Biochemist: What are the two sequences?

Structural biologist: The target is a Streptomyces TraR/DksA family transcriptional regulator: MALNTARVGSPEERTGVHQARRRLELEREVRLAQLDALNEAEPTADGVLVSQKNTVRRALIGIDKALARLNDGVYGTCRNCAQPFHAAQLEVRPLTRYCVTCQQRTG

The starting nanobody, numbered sequentially rather than by an antibody scheme, is: QVQLQESGGGLVQAGGSLRLSCVASGRTSGITLRVWFRQAPGKERKFVAAIGKYRTRYAESVKGRFTISRDNAKNTVHLQMNSLKPEDTAVYYCHSEDVITGNEYWGKGTQVTVSS

Here is the predicted structure of the unmutated complex.
């Protein structure tokens, strides 16, 4: 039975994609709640809360980009070479963008 | 240093109601209680509801049935659950973060079981 959605792979890949989506959705809600708490906190003279807000905003941008890649069927592949990541790597670092080889080449 | 404790779970018939509470204790400076999650057996933990000063958010599956509220003076967050369904059966967790340190805290959870 062919899947109606494009770019969904083997049953193991579909299971990993569903788990990754659920984890990213959970992380998104945690970060949104964190941002709400930071926005409600009293400003400090040292700017610590501004720095924390920016860190949370960047995390939310990364999560939203990963969710967009899930919707496009390309989540779990290197953005440079398109090779798939190992499922265990995605469980630990669901926002991974580049494989080790491509990270070493750029960094 | 900070402990979150959920309460108010139990066994209830479909269509019934429960009210969950979560209280923070210990060194709670910088702690705000604002979000509930749940985890059904064999499933991933899922968002239920969050409350902030400017907005309140609900998972689509609970909108209109659940109401989140909080009492900041008592370091308490509540979840009023009405019109309960068997699919609401789960362990319910509250979650908080210390805005000063960035540390995250989860409660131990309270079981909600909805029989048909």
């Amino acid at each position: 039975m062919a899947l109606n959605t494009a770019r969904v792979g083997s049953p193991e890949e579909r299971t990993g994609v569903h788990q990754a989506r659920r984890r990213l959705e959970l992380e998104r809600e945690v970060r949104l709640a964190q941002l709400d708490a930071l926005n409600e906190a009293e400003p400090t003279a040292d700017g610590v809360l501004v720095s924390q807000k920016n860190t949370v905003r960047r995390a939310l941008i990364g999560i939203d980009k990963a969710l967009a890649r899930l919707n496009d069927g390309v989540y779990g592949t290197c953005r440079n070479c398109a090779q798939p990541f190992h499922a265990a790597q995605l469980e630990v670092r669901p926002l991974t963008r580049y494989c080790v080889t491509c990270q070493q080449r750029t960094g | 240093q900070v402990q979150l404790q959920e309460s108010g779970g139990g066994l209830v018939q479909a269509g019934g109601s429960l009210r969950l509470s979560c209280v923070a204790s210990g060194r709670t400076s910088g702690i705000t209680l604002r979000v509930w999650f749940r985890q059904a057996p064999g499933k991933e933990r899922k968002f239920v509801a969050a409350i902030g000063k400017y907005r309140t958010r609900y998972a689509e599956s609970v909108k209109g049935r659940f109401t989140i509220s909080r009492d900041n003076a008592k370091n308490t967050v509540h979840l009023q659950m009405n019109s309960l369904k068997p699919e609401d059966t789960a362990v319910y967790y509250c979650h908080s973060e210390d805005v000063i340190t960035g540390n995250e805290y989860w409660g131990k959870g309270t079981q909600v079981t909805v029989s048909s």

Biochemist: And the site?

Structural biologist: It is mostly helical, with the target's acidic Glu29, Asp36 and Glu40 among nonpolar Leu26, Val30, Leu32, Ala33, Ala37 and Leu38. Every structure and binding outcome here is computed, and none is measured. Each mutant is built on, and compared with, the best design so far, the incumbent.

Biochemist: Does threonine in place of Ile100 weaken binding?

Structural biologist: Yes, it is predicted to. This CDR3 isoleucine only grazes the target's Gln52, so its contacts hardly explain why the mutant has no reliable pose.

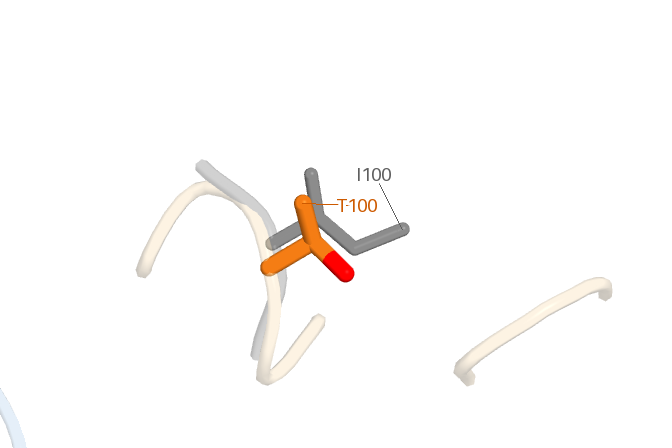
Threonine in place of Ile100, with no target residue close enough to draw; close-ups show old side chains gray, new ones orange and target residues blue. In every panel, a dashed line is a polar contact in that particular model; the text goes by what most predictions agree on, which may be fewer bonds.

Biochemist: With glycine in place of Arg34, is the nanobody a stronger or weaker binder?

Structural biologist: Much weaker, as modelled. This CDR1 arginine lies against the target's Ala33, Asp36 and Ala37 and forms a salt bridge with Glu40. Glycine offers neither bulk nor charge, which may be why no dependable pose emerges.

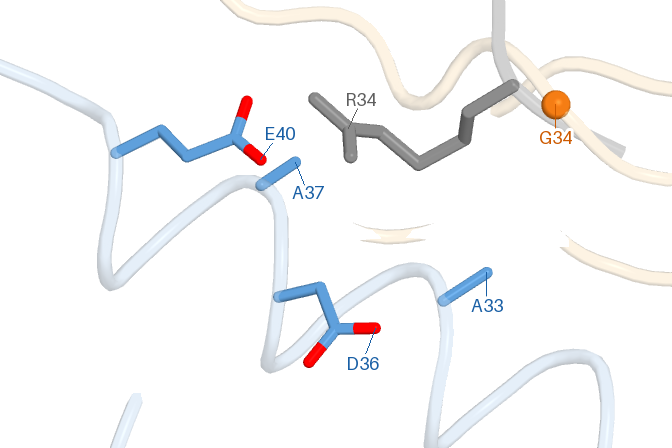
Glycine in place of Arg34, beside target Ala33, Asp36, Ala37 and Glu40.

Biochemist: Is the interaction likely to be reinforced by methionine in place of Val99?

Structural biologist: No, it is predicted to be badly undermined. This CDR3 valine nestles against the target's Ala37 and Leu38, whereas the mutant's placement is uncertain. Methionine is also nonpolar, so its length may be the problem.

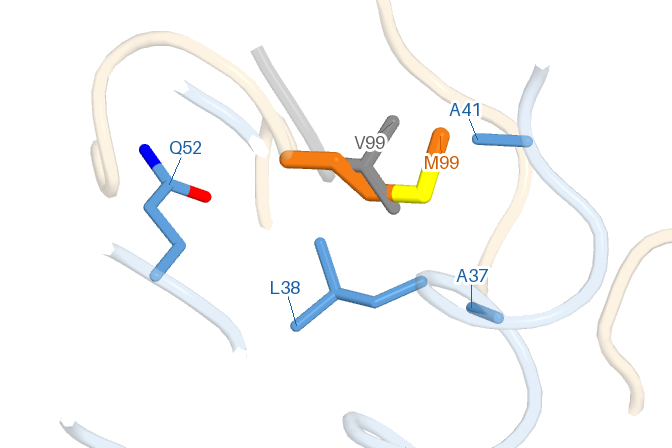
Methionine in place of Val99, near target Ala37, Leu38, Ala41 and Gln52.

Biochemist: Does arginine in place of Gly52 make a poorer binder?

Structural biologist: Yes, far poorer in the prediction. This CDR2 glycine just brushes the target's Glu40. Arginine could complement that acid, but the mutant has no trustworthy pose, suggesting too little room.

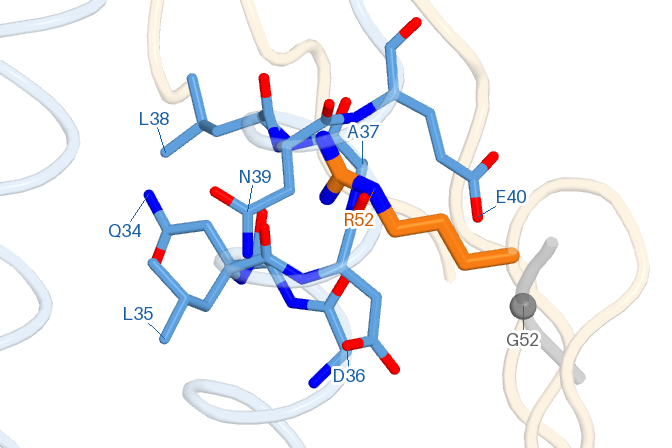
Arginine in place of Gly52, overlaid on the earlier pose near target Asp36, Ala37 and Glu40.

Biochemist: Does isoleucine in place of His95 weaken binding?

Structural biologist: Yes, by the calculation. The histidine, at the base of CDR3, rests on the target's Val30. Isoleucine seems a natural partner for valine, yet no clear pose results, perhaps because its branched shape fits poorly.

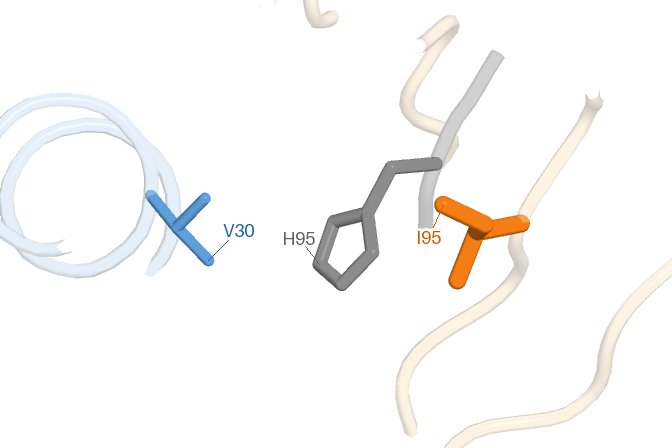
Isoleucine in place of His95, beside target Val30.

Biochemist: Is binding stronger or weaker with tyrosine in place of Arg57?

Structural biologist: Far weaker, in the model. This CDR2 arginine pairs with the target's Glu29 and leans on Leu32. Tyrosine cannot supply that charge, a plausible reason the docking becomes uncertain.

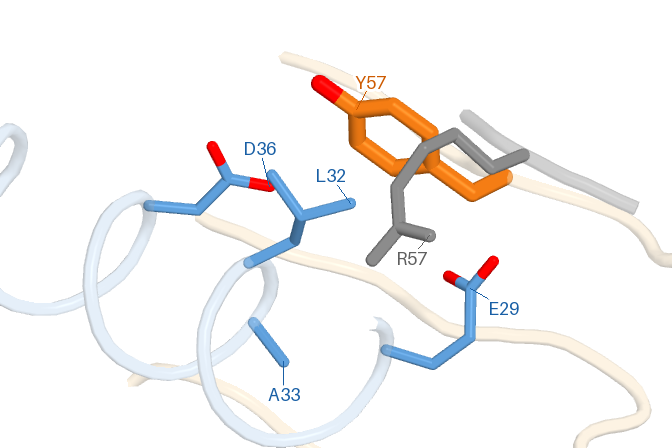
Tyrosine in place of Arg57, overlaid on the earlier pose near target Glu29, Leu32 and Asp36.

Biochemist: Would tyrosine in place of Arg55 reinforce the interaction?

Structural biologist: No, it is expected to undermine it severely. Arg55, also in CDR2, makes a salt bridge to the target's Asp36. A neutral ring presumably suits this acidic spot less well, and the mutant cannot be placed reliably.

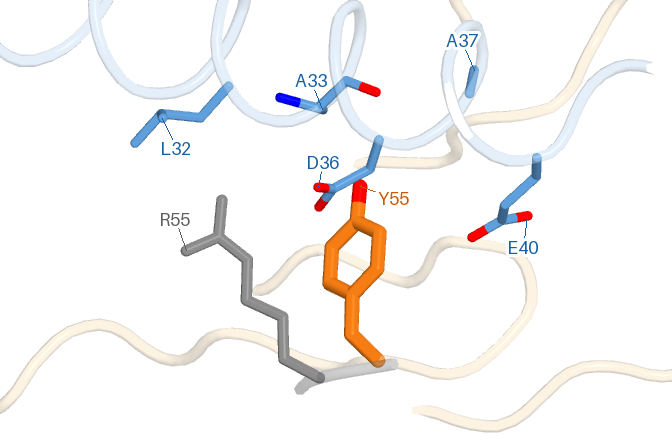
Tyrosine in place of Arg55, overlaid on the earlier pose near target Asp36 and Glu40.

Biochemist: Is the mutant with leucine in place of Arg57 a poorer binder?

Structural biologist: Yes, it is computed to be much poorer. Leucine could in principle pack against the target's Leu32, but cannot replace the salt bridge to Glu29. No convincing pose appears.

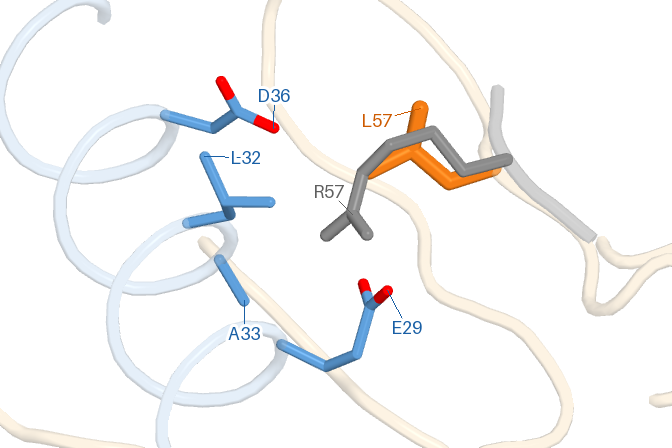
Leucine in place of Arg57, overlaid on the earlier pose near target Glu29 and Leu32.

Biochemist: Does glycine in place of His95 weaken binding?

Structural biologist: No, it is predicted to strengthen it, and this mutant becomes the incumbent. The contact with the target's Val30 disappears, and glycine makes no lasting one of its own. The nanobody shifts, bringing its Leu33 onto the target's Ala33, Gln34 and Ala37, while its Arg34 loses both alanines and the Glu40 salt bridge. Removing bulk may permit a better seating that isoleucine does not.

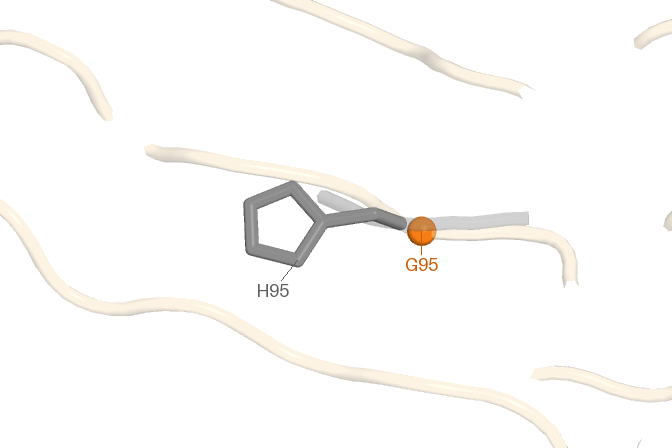
Glycine in place of His95, with the old binder overlaid on the new pose and no target residue close enough to draw.

Biochemist: Does isoleucine in place of Arg57 give a stronger or weaker binder?

Structural biologist: A far weaker one, as predicted. The arginine now bridges to the target's Glu29 and Asp36 and touches Leu32 and Ala33. Isoleucine merely rests on Glu29 and Val30, and the pose moves. The binder's Thr32, Lys53 and Tyr54 gain contacts, apparently too little to offset the lost bridges and its Leu33 leaving the target's Gln34 and Ala37.

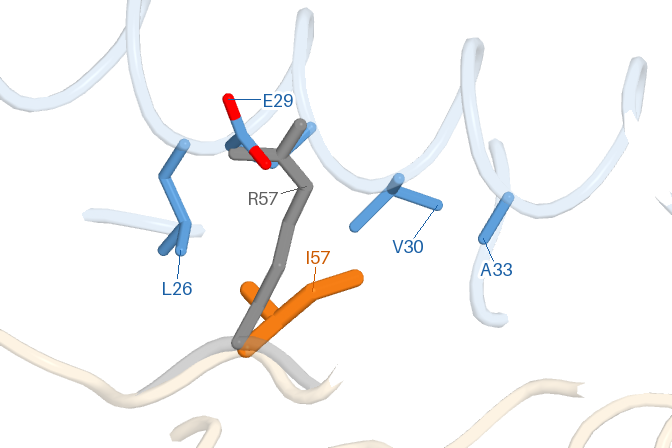
Isoleucine in place of Arg57, near target Glu29 and Val30, with the old binder overlaid on the new pose.

Biochemist: Is serine in place of Ile31 likely to reinforce the interaction?

Structural biologist: Yes, the models say so, and the swap joins Gly95 in the incumbent. This CDR1 isoleucine has no consistent target contact. Serine skims the target's Ala37 and Ala41, and the binder's Glu97 gains packing on Gln34. Such modest changes explain the gain only partly.

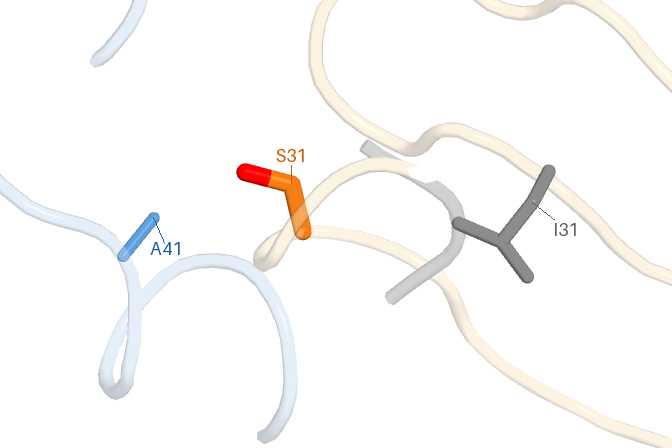
Serine in place of Ile31, near target Ala41, with the old binder overlaid on the new pose.

Biochemist: Does glycine in place of Leu33 make a poorer binder?

Structural biologist: Yes, far poorer by prediction. This CDR1 leucine covers the target's Ala33, Gln34 and Ala37. Glycine leaves no well-defined pose, suggesting that the flat alanine patch needs a protruding nonpolar partner.

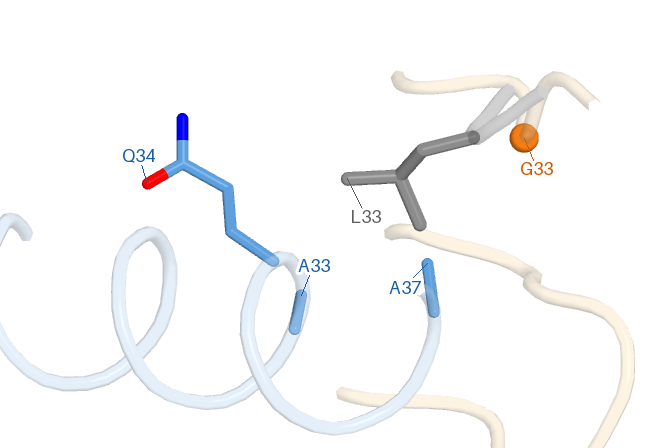
Glycine in place of Leu33, overlaid on the earlier pose near target Ala33, Gln34 and Ala37.

Biochemist: Does glutamate in place of Ile100 weaken binding?

Structural biologist: Yes, in the model. Ile100 now sits against the target's Leu49, with a backbone hydrogen bond to Gln52. Glutamate keeps both, but the binder's Val99 loses its own backbone bond to Gln52. Together with threonine, this hints that the position prefers a nonpolar residue.

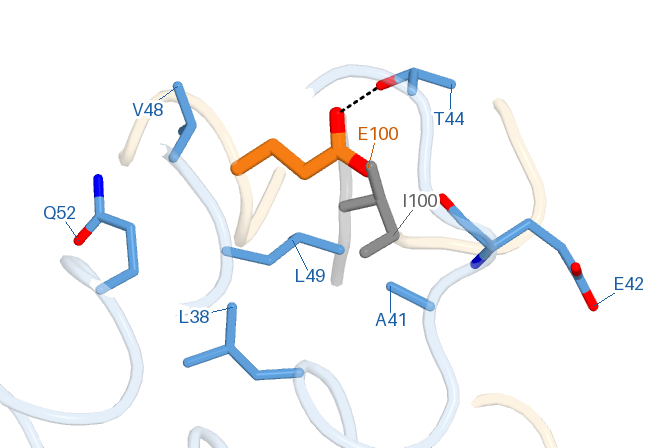
Glutamate in place of Ile100, near target Leu38, Val48, Leu49 and Gln52.

Biochemist: Stronger or weaker with serine in place of Gly52?

Structural biologist: Predicted stronger, so the incumbent takes this swap too. Where glycine scarcely reaches the target's Glu40, serine hydrogen-bonds to it and packs against Ala37. That seems to outweigh the losses: the binder's Lys53 stops packing on Glu40, Arg55 loses a backbone bond to it, and Arg57 gives up its Glu29 bridge.

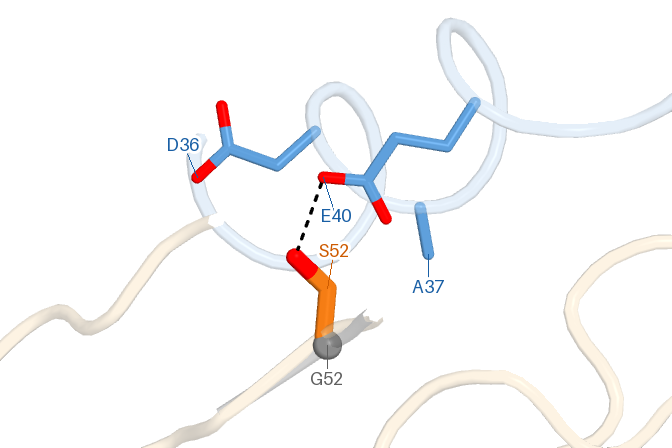
Serine in place of Gly52, beside target Asp36, Ala37 and Glu40.

Biochemist: Would threonine in place of Arg57 reinforce the interaction?

Structural biologist: No, it is expected to damage it greatly. Arginine still pairs with the target's Asp36 and lies along Leu32 and Ala33, while the threonine mutant finds no credible pose. Every replacement here is neutral and shorter, so charge and reach may both matter.

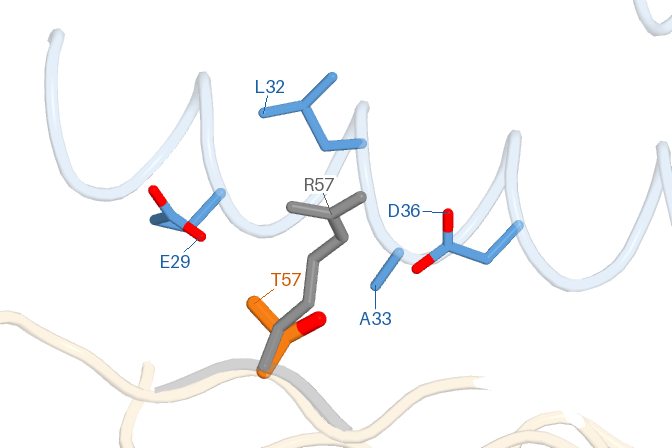
Threonine in place of Arg57, overlaid on the earlier pose near target Leu32, Ala33 and Asp36.

Biochemist: Is the mutant with histidine in place of Ser52 a poorer binder?

Structural biologist: Yes, much poorer as computed. Serine fits against the target's Ala37 while bonding to Glu40, but histidine yields no secure pose. Like arginine, it is probably too large.

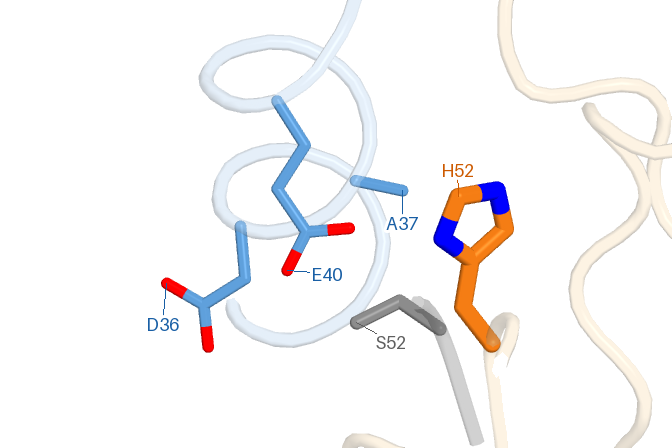
Histidine in place of Ser52, beside target Asp36, Ala37 and Glu40.

Biochemist: Which design comes out best?

Structural biologist: The one carrying Ser31, Ser52 and Gly95, predicted to bind far better than the start, with a confidently modelled interface: QVQLQESGGGLVQAGGSLRLSCVASGRTSGSTLRVWFRQAPGKERKFVAAISKYRTRYAESVKGRFTISRDNAKNTVHLQMNSLKPEDTAVYYCGSEDVITGNEYWGKGTQVTVSS

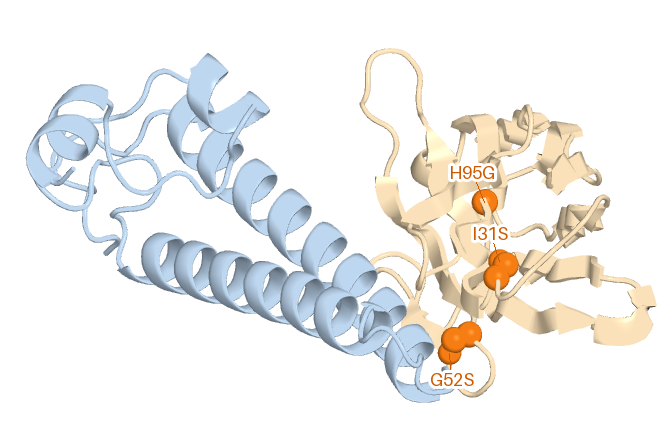
The final complex, target pale blue and binder pale orange, with side chains that differ from the start as orange spheres.

Biochemist: So what does this target want from a binder?

Structural biologist: The predictions favor nonpolar cover from the binder's Leu33 over the target's Ala33 and Ala37, Val99 against Ala37 and Leu38, and Ile100 against Leu49. For the target's acids, they favor arginines at binder positions 55 and 57 beside Asp36, and a small hydrogen-bonding serine at 52 facing Glu40. The binder's Phe47 also covers the target's Leu26, Glu29 and Val30, and its Glu97 bonds to Gln34, though neither is varied.

Glycine at binder position 95 and serine at 31 are preferred, probably for indirect reasons. The models argue against bulk at 52 or 95, a longer chain at 99, polar residues at 100, stripping the side chain from 33, and neutral replacements for either CDR2 arginine.